Student: Which surface does the binder cover on this target, a bacterial putative DnaT-like domain-containing protein?

Tutor: A stretch of helices and adjoining strands, with exposed hydrophobic side chains and several acidic ones. Structures and outcomes here are all computed, so each verdict reflects a prediction and not an experiment.

Student: The target sequence is: MSVTLTDDNSYVALDDANTYFNERLNVQSWDEAEDDDKKRALIMATTALDNLNFAGSKTDADQTLQFPRYDDASIPTEIEQATYESALALLDGVDIEFEKETMNLTEQRIGGVKVGYDSIVPAEHIIAGIPSYKAWLLLKPFLLSPDDIELFRI

The starting binder, a 65-residue minibinder, is: SSESSNEVYLRYLEKFIDFMKERKPDGPSDEEIEQLLDEFLDEQGAAPQFRKNFRRYIREIFGLQ

Computed backbone of the complex, before any changes:
Amino acid sequence: MSVTLTDDNSYVALDDANTYFNERLNVQSWDEAEDDDKKRALIMATTALDNLNFAGSKTDADQTLQFPRYDDASIPTEIEQATYESALALLDGVDIEFEKETMNLTEQRIGGVKVGYDSIVPAEHIIAGIPSYKAWLLLKPFLLSPDDIELFRI
Amino acid sequence: SSESSNEVYLRYLEKFIDFMKERKPDGPSDEEIEQLLDEFLDEQGAAPQFRKNFRRYIREIFGLQ
């Protein structure tokens, strides 16, 4: 029984992910993975993104995934690329639950320890459950921040 | 072993911080952190998988991307 990507479990298709990674450096984890594991990584990446608190509202209240939003008909390129980058990190062996736990423990035990003028602080993307810093940078503009007040969309 | 995996990472982080402070007491640059990390992992005799995972952990902590 093979893994199947659907509009309910993945932001992207496998062929589109293969196209993206053909143009990206440092894709050994993707190239070495079997198709079913590539699909599993895309599903897991989609789930990780969907746990975030995005600004606005779903285009269709009944849609399973958080995107599209704001009456858009399509998923932003940044969301697709963040899905690819997160999947790559997962195939590279990132265990996000372990990393979140370790990062929280790091902050608890040695938070504020300095190396020169730098302090040890938790990595935002790990605490948010995103396994790729590149993915995090793509996602941040879409997130509802504490400083954003978005009462209505006209 | 009774030490959890996260506690191993914290123990090695503390060792690496001491390693950096000995060599760059005024604080290393991002490039120097990467260089010192390679030297540290070599001195520890770190296996390939631990080198990969610990490097990722250090990069996340110090914002090295």
């Amino acid at each position: 029984m093979s893994v199947t990507l659907t509009d309910d479990n993945s932001y992207v298709a496998l062929d589109d992910a293969n196209t993206y990674f053909n143009e990206r450096l440092n894709v050994q984890s993707w190239d070495e993975a079997e198709d079913d594991d590539k699909k599993r990584a895309l599903i897991m990446a989609t789930t990780a993104l969907d746990n975030l608190n995005f600004a606005g509202s779903k285009t269709d209240a009944d849609q399973t995934l958080q995107f599209p939003r704001y009456d858009d008909a399509s998923i932003p390129t940044e969301i697709e690329q963040a899905t690819y980058e997160s999947a790559l990190a997962l195939l590279d062996g990132v265990d996000i639950e372990f990393e979140k736990e370790t990062m929280n423990l790091t902050e608890q035990r040695i938070g504020g320890v300095k190396v020169g003028y730098d302090s040890i602080v938790p990595a935002e993307h790990i605490i948010a459950g995103i396994p790729s810093y590149k993915a995090w940078l793509l996602l941040k503009p879409f997130l509802l921040s504490p400083d954003d007040i978005e009462l209505f969309r006209i | 072993s009774s030490e959890s995996s996260n506690e191993v990472y914290l123990r090695y982080l503390e060792k690496f911080i001491d390693f950096m402070k000995e060599r760059k007491p005024d604080g290393p640059s991002d490039e120097e952190i990467e260089q010192l990390l390679d030297e540290f992992l070599d001195e520890q005799g770190a296996a390939p998988q631990f080198r990969k995972n610990f490097r990722r952990y250090i990069r996340e902590i110090f914002g090295l991307q």

How do they meet?

Tutor: Mainly through the binder's first and third helices. The first runs past target Phe98, Thr102 and Ile110, while the third reaches Glu99, Met103 and Ile120. Whenever I cite a position up to 65, it is the binder's, and higher numbers are the target's. Each trial is judged against the current lead, initially the starting design.

Student: Is there any predicted binding benefit from Glu60 to Tyr?

Tutor: None, it is a predicted liability. Glu60, in the third helix, touches Ile126 and lies near the like-charged Glu99. Tyrosine removes that charge and adds contacts with Met103, Ala123 and His125, so the contacts don't explain the loss.

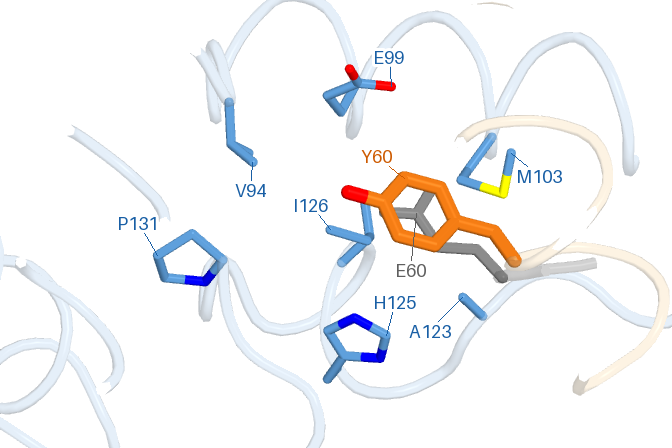
Glu60 to Tyr near target Glu99, Met103 and Ile126, with the old side chain gray, the new one orange and target residues blue. Only one of the repeated predictions is pictured each time, with dashes for its possible hydrogen bonds; the text counts only contacts that most of the models share.

Student: With Leu10 to Phe, is the binder expected to become less sticky?

Tutor: Yes, far less in the prediction. Leu10, in the first helix, nestles against Leu105, Thr106 and Arg109. With phenylalanine the binder has no reliable placement, perhaps because the rigid ring doesn't fit there.

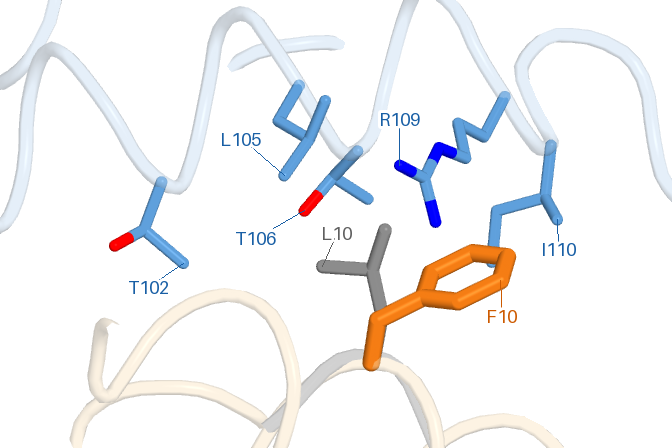
Leu10 to Phe, laid onto the earlier pose, beside target Leu105, Thr106 and Arg109.

Student: Should Phe62 to Val go into affinity maturation?

Tutor: No, it is predicted to undermine binding severely. Phe62, in the third helix, covers the strand residues Val115 and Ile120. The variant's docking is uncertain, and valine may be too short to span that hydrophobic patch.

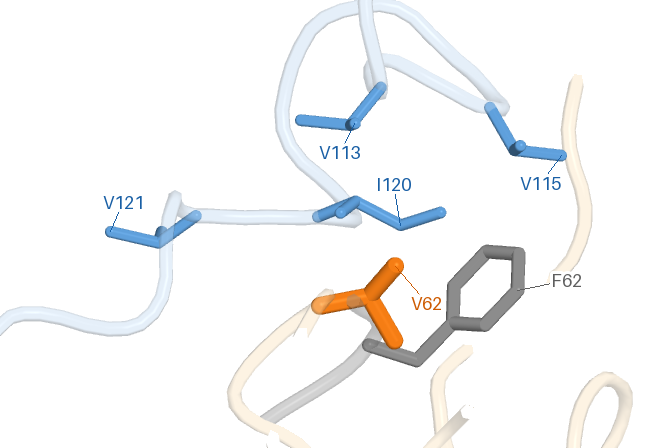
Phe62 to Val beside target Val115 and Ile120.

Student: Is predicted binding stronger or weaker with Met20 to Phe?

Tutor: Much weaker, as modelled. Met20, in the first helix, also rests against Val115. No dependable arrangement emerges with phenylalanine, which possibly crowds a spot that flexible methionine can adapt to.

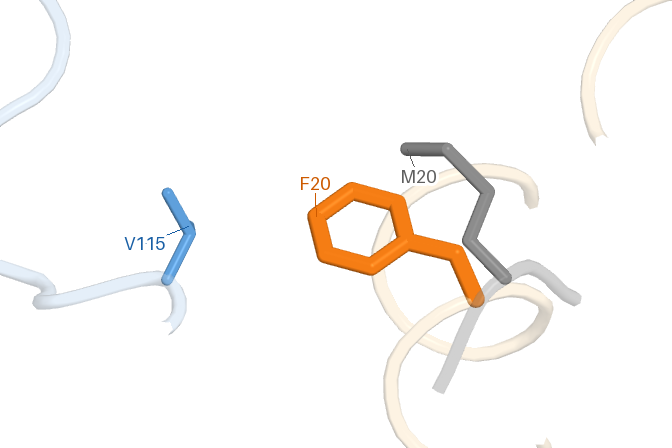
Met20 to Phe beside target Val115.

Student: What's the verdict on Ser5 to Arg together with Gln65 to Leu?

Tutor: Favorable, with much stronger predicted binding, so this becomes the current lead. In the first helix, Arg5 keeps serine's contact with Phe98 and adds a salt bridge to Asp95. At the binder's tail, Leu65 touches His125 as well as Tyr133, which glutamine already reached. Charge pairing and a nonpolar group against rings both make sense, but this trial cannot apportion the credit.

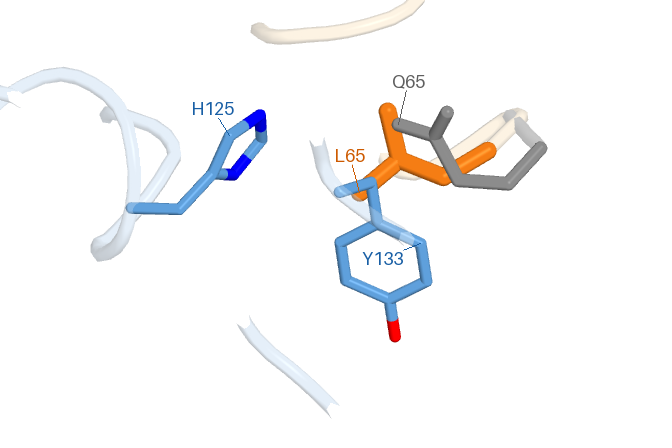
Gln65 to Leu beside target His125 and Tyr133.

Student: Does Leu13 to Met with Glu60 to Asp bring any benefit?

Tutor: None, the pair is a large predicted liability. Leu13, in the first helix, contacts Ile110, and aspartate keeps a negative charge at position 60 on a shorter side chain. The modelled complex is too uncertain to show which substitution is responsible.

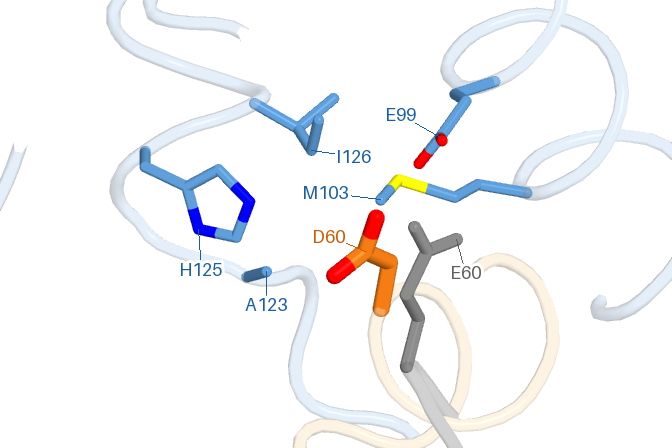
Glu60 to Asp near target Glu99, Ala123 and Ile126.

Student: Does Leu13 to Asp make the binder less sticky?

Tutor: Yes, it is predicted to be far less sticky, with no trustworthy docking. Setting a carboxylate against hydrophobic Ile110 probably costs it water without supplying a charge partner.

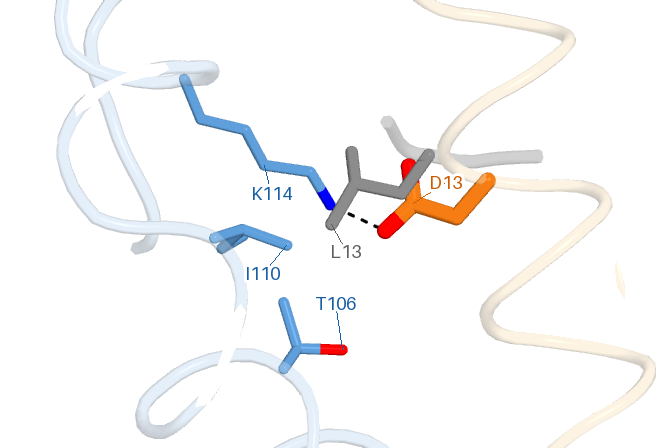
Leu13 to Asp near target Thr106, Ile110 and Lys114.

Student: Should Arg5 to Val and Phe62 to Trp go forward together?

Tutor: No, they sharply undermine predicted binding. Val5 still touches Phe98 but cannot bridge to Asp95, while Trp62 meets Val115 and Ile120 as phenylalanine did. The lost bridge, the larger ring or both could be responsible.

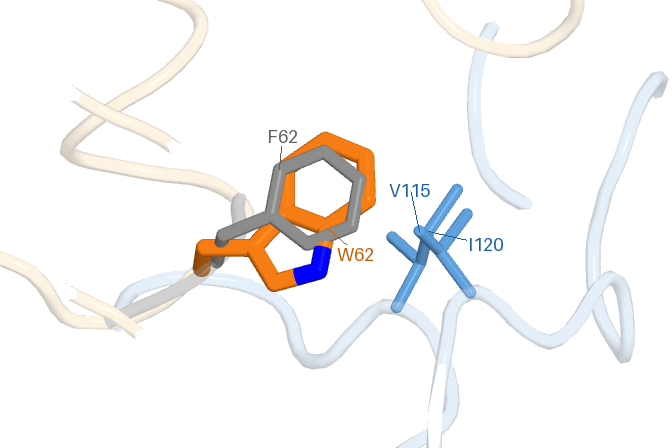
Phe62 to Trp beside target Val115 and Ile120.

Student: Stronger or weaker with Glu14 to Pro?

Tutor: Weaker in the prediction. Glu14 only grazes Ile110, whereas Pro14 contacts Arg109 and the binder sits differently. Proline lacks the backbone hydrogen needed in mid-helix, so it may distort the first helix.

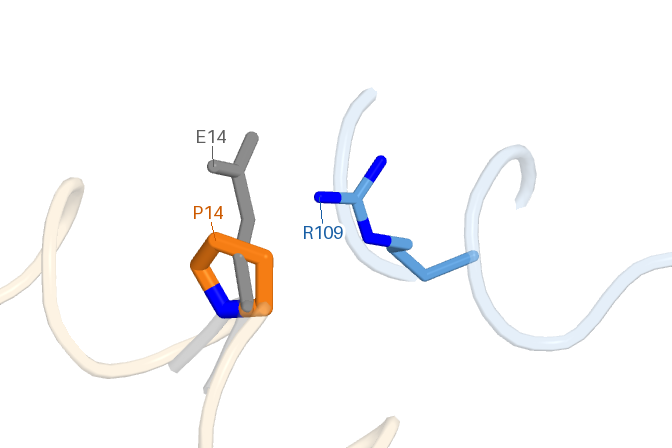
Glu14 to Pro near target Arg109, with the old binder laid onto the new pose.

Student: What's the verdict on Leu10 to Met?

Tutor: Unfavorable, with much weaker predicted binding. Methionine keeps leucine's partners and adds Ile110, and Glu14 gains a salt bridge to Arg109. However, Arg56 in the third helix loses its packing against Glu99 and its hydrogen bond to the Pro131 backbone. Leucine's branched shape may seat the whole binder better.

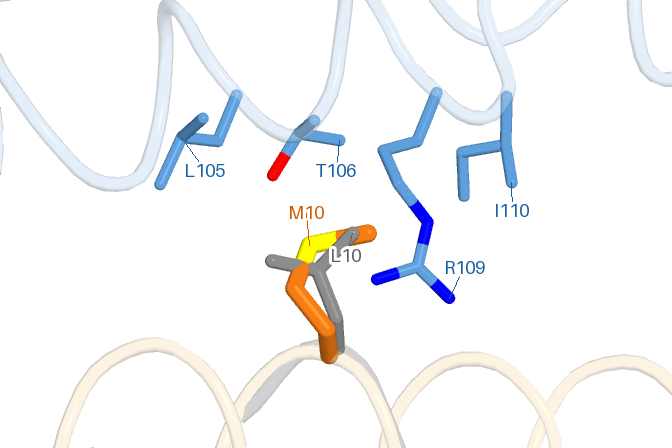
Leu10 to Met beside target Leu105, Thr106, Arg109 and Ile110.

Student: Any benefit from Ile61 to Val?

Tutor: Yes, a predicted benefit, and it joins the current lead. Both side chains touch Met103 and Ile120 from the third helix, so the contacts don't account for the gain. Perhaps the smaller one fits more comfortably.

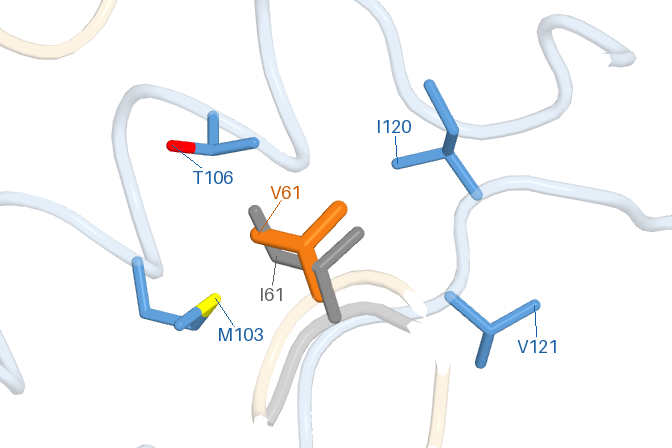
Ile61 to Val beside target Met103 and Ile120.

Student: Is the binder less sticky with Glu60 to Asn?

Tutor: No, it is predicted to be about equally sticky, and Glu60 stays. Asparagine retains the contacts with Ala123 and Ile126, including a backbone hydrogen bond to Ala123. It also removes the negative charge near Glu99, which suggests that repulsion costs little.

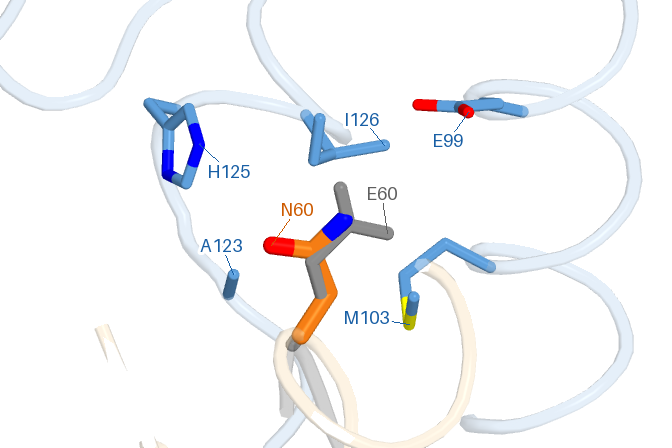
Glu60 to Asn near target Glu99, Ala123 and Ile126.

Student: Should Val8 to Ala with Leu10 to Ala enter affinity maturation?

Tutor: No, predicted binding drops steeply. Position 8 has no lasting target contact either way. Ala10 keeps Leu105 and Arg109 but loses Thr106, and Arg5's bridge disappears, despite new contacts from Tyr9 to Thr102 and Glu14 to Arg109. An underfilled site at position 10 is plausible, though the substitutions aren't separated.

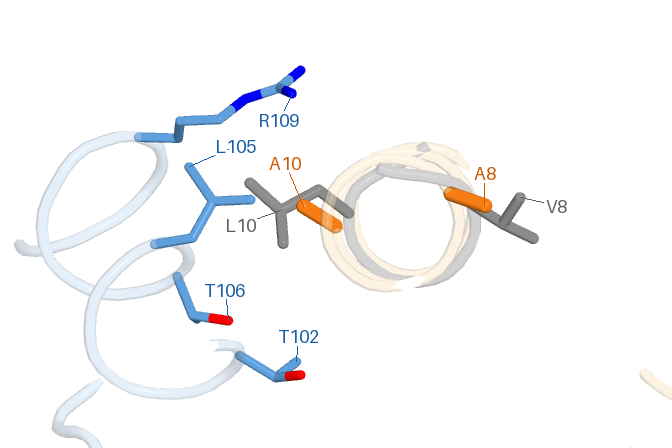
Leu10 to Ala and Val8 to Ala, with target Leu105, Thr106 and Arg109.

Student: Which word fits Tyr9 to Leu, stronger or weaker?

Tutor: Weaker, as computed. Leucine still touches Phe98, but Arg5 loses its bridge to Asp95. The tyrosine ring may help position this end of the first helix.

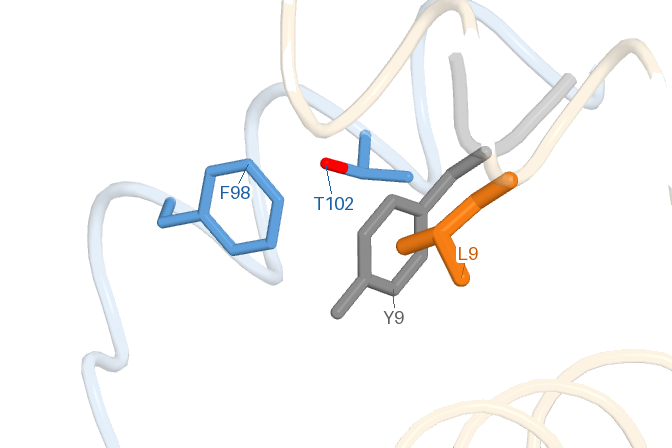
Tyr9 to Leu beside target Phe98 and Thr102.

Student: And the verdict on Tyr9 to Leu plus Leu65 to Lys?

Tutor: Unfavorable, with far weaker predicted binding. Leu9 again touches Phe98 and the Arg5 bridge is again missing, while Lys65 keeps Tyr133 but loses His125. The drop exceeds that for Leu9 alone, suggesting that these target rings prefer leucine to a charged side chain.

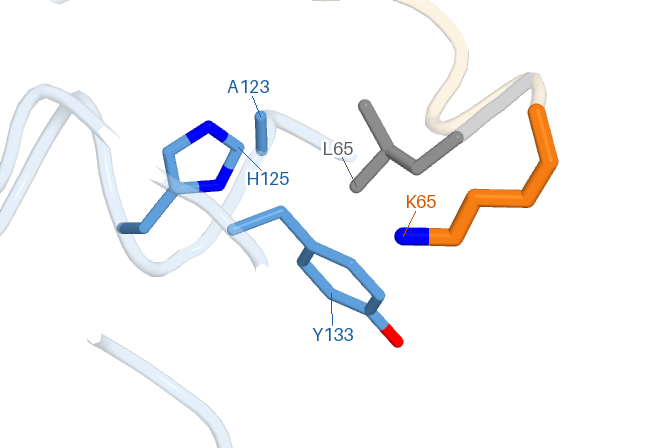
Leu65 to Lys beside target His125 and Tyr133.

Student: Does Arg5 to Ile offer any benefit?

Tutor: None, it is a predicted liability. Isoleucine keeps Phe98, and Tyr9 picks up Thr102, but the Asp95 salt bridge is gone. With only one substitution, this supports a role for arginine's charge.

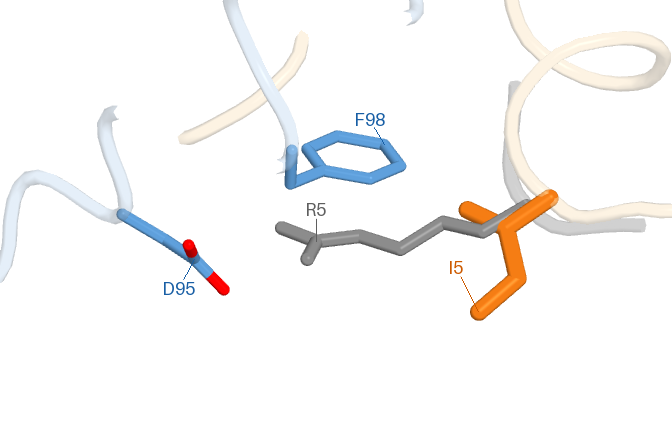
Arg5 to Ile beside target Asp95 and Phe98.

Student: Does Val61 to Thr leave the binder less sticky?

Tutor: Yes, less sticky in the prediction. Threonine holds on to Ile120 but loses Met103. It resembles valine with a hydroxyl replacing a methyl, so the site seems to prefer a nonpolar group.

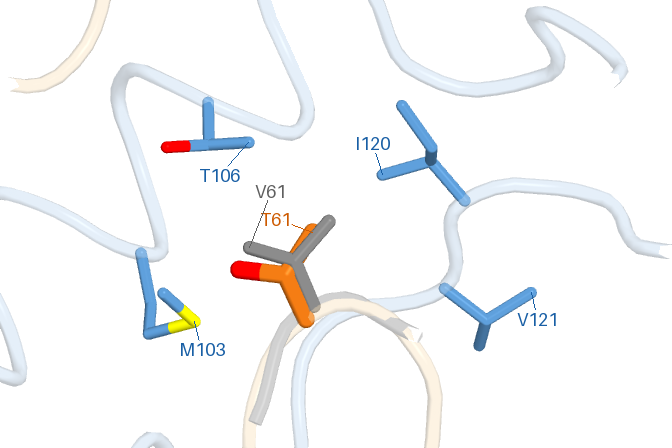
Val61 to Thr beside target Met103 and Ile120.

Student: Should Asn6 to Pro go into affinity maturation?

Tutor: Yes, it boosts predicted binding and joins the current lead. Asn6 touches Phe98, whereas Pro6 also reaches Glu101 and Thr102, and Leu10 gains Ile110. Unlike position 14, this one lies near the start of the helix, where proline is often tolerated and its ring may add useful packing.

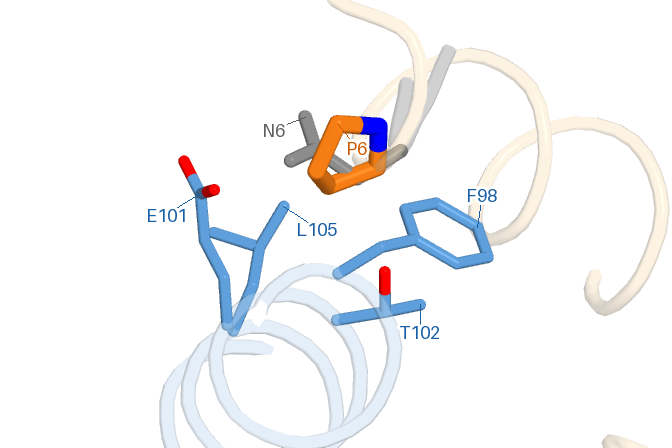
Asn6 to Pro beside target Phe98, Glu101 and Thr102.

Student: Stronger or weaker with Leu13 to Met and Glu60 to Asn?

Tutor: Neither, predicted binding is about equal, so the current lead stands. Met13 only brushes Ile110, and Asn60 keeps Ala123 and Ile126. This hints that aspartate was the trouble in the earlier pairing with Met13, though the surrounding design has since changed.

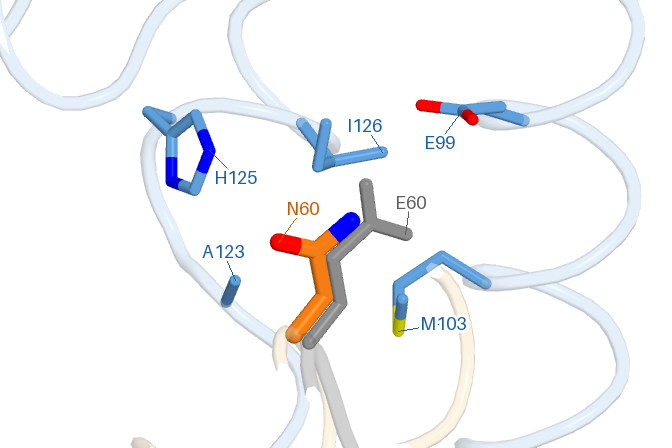
Glu60 to Asn near target Glu99, Ala123 and Ile126.

Student: Which design is best overall?

Tutor: The one carrying Arg5, Pro6, Val61 and Leu65. Its interface is confidently modelled, and its predicted binding is far stronger than the starting design's.

Its sequence is: SSESRPEVYLRYLEKFIDFMKERKPDGPSDEEIEQLLDEFLDEQGAAPQFRKNFRRYIREVFGLL

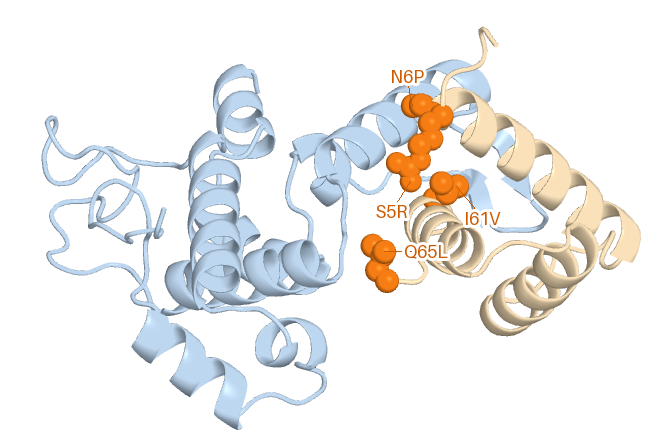
The final complex, with the target pale blue, the binder pale orange and side chains that differ from the start as orange spheres.

Student: So what does this target want from a binder?

Tutor: The predictions favor well-fitted hydrophobic side chains: Pro6 and Tyr9 at target Phe98, Leu10 against Leu105 and Thr106, Leu13 at Ile110, Val61 by Met103 and Ile120, Phe62 over Val115 and Ile120, and Leu65 by His125 and Tyr133. They also favor Arg5 paired with Asp95. Lys52 and Arg56 bridge to Asp92 and Glu99, and Tyr57 hydrogen-bonds to Thr106, though these positions were never varied.

They disfavor aromatic replacements at 10, 20 and 60, valine at 62, charge at 13 or 65, a hydroxyl at 61 and proline in mid-helix. Extra contacts alone are no guarantee of better predicted binding, and shape and chemistry seem to matter more.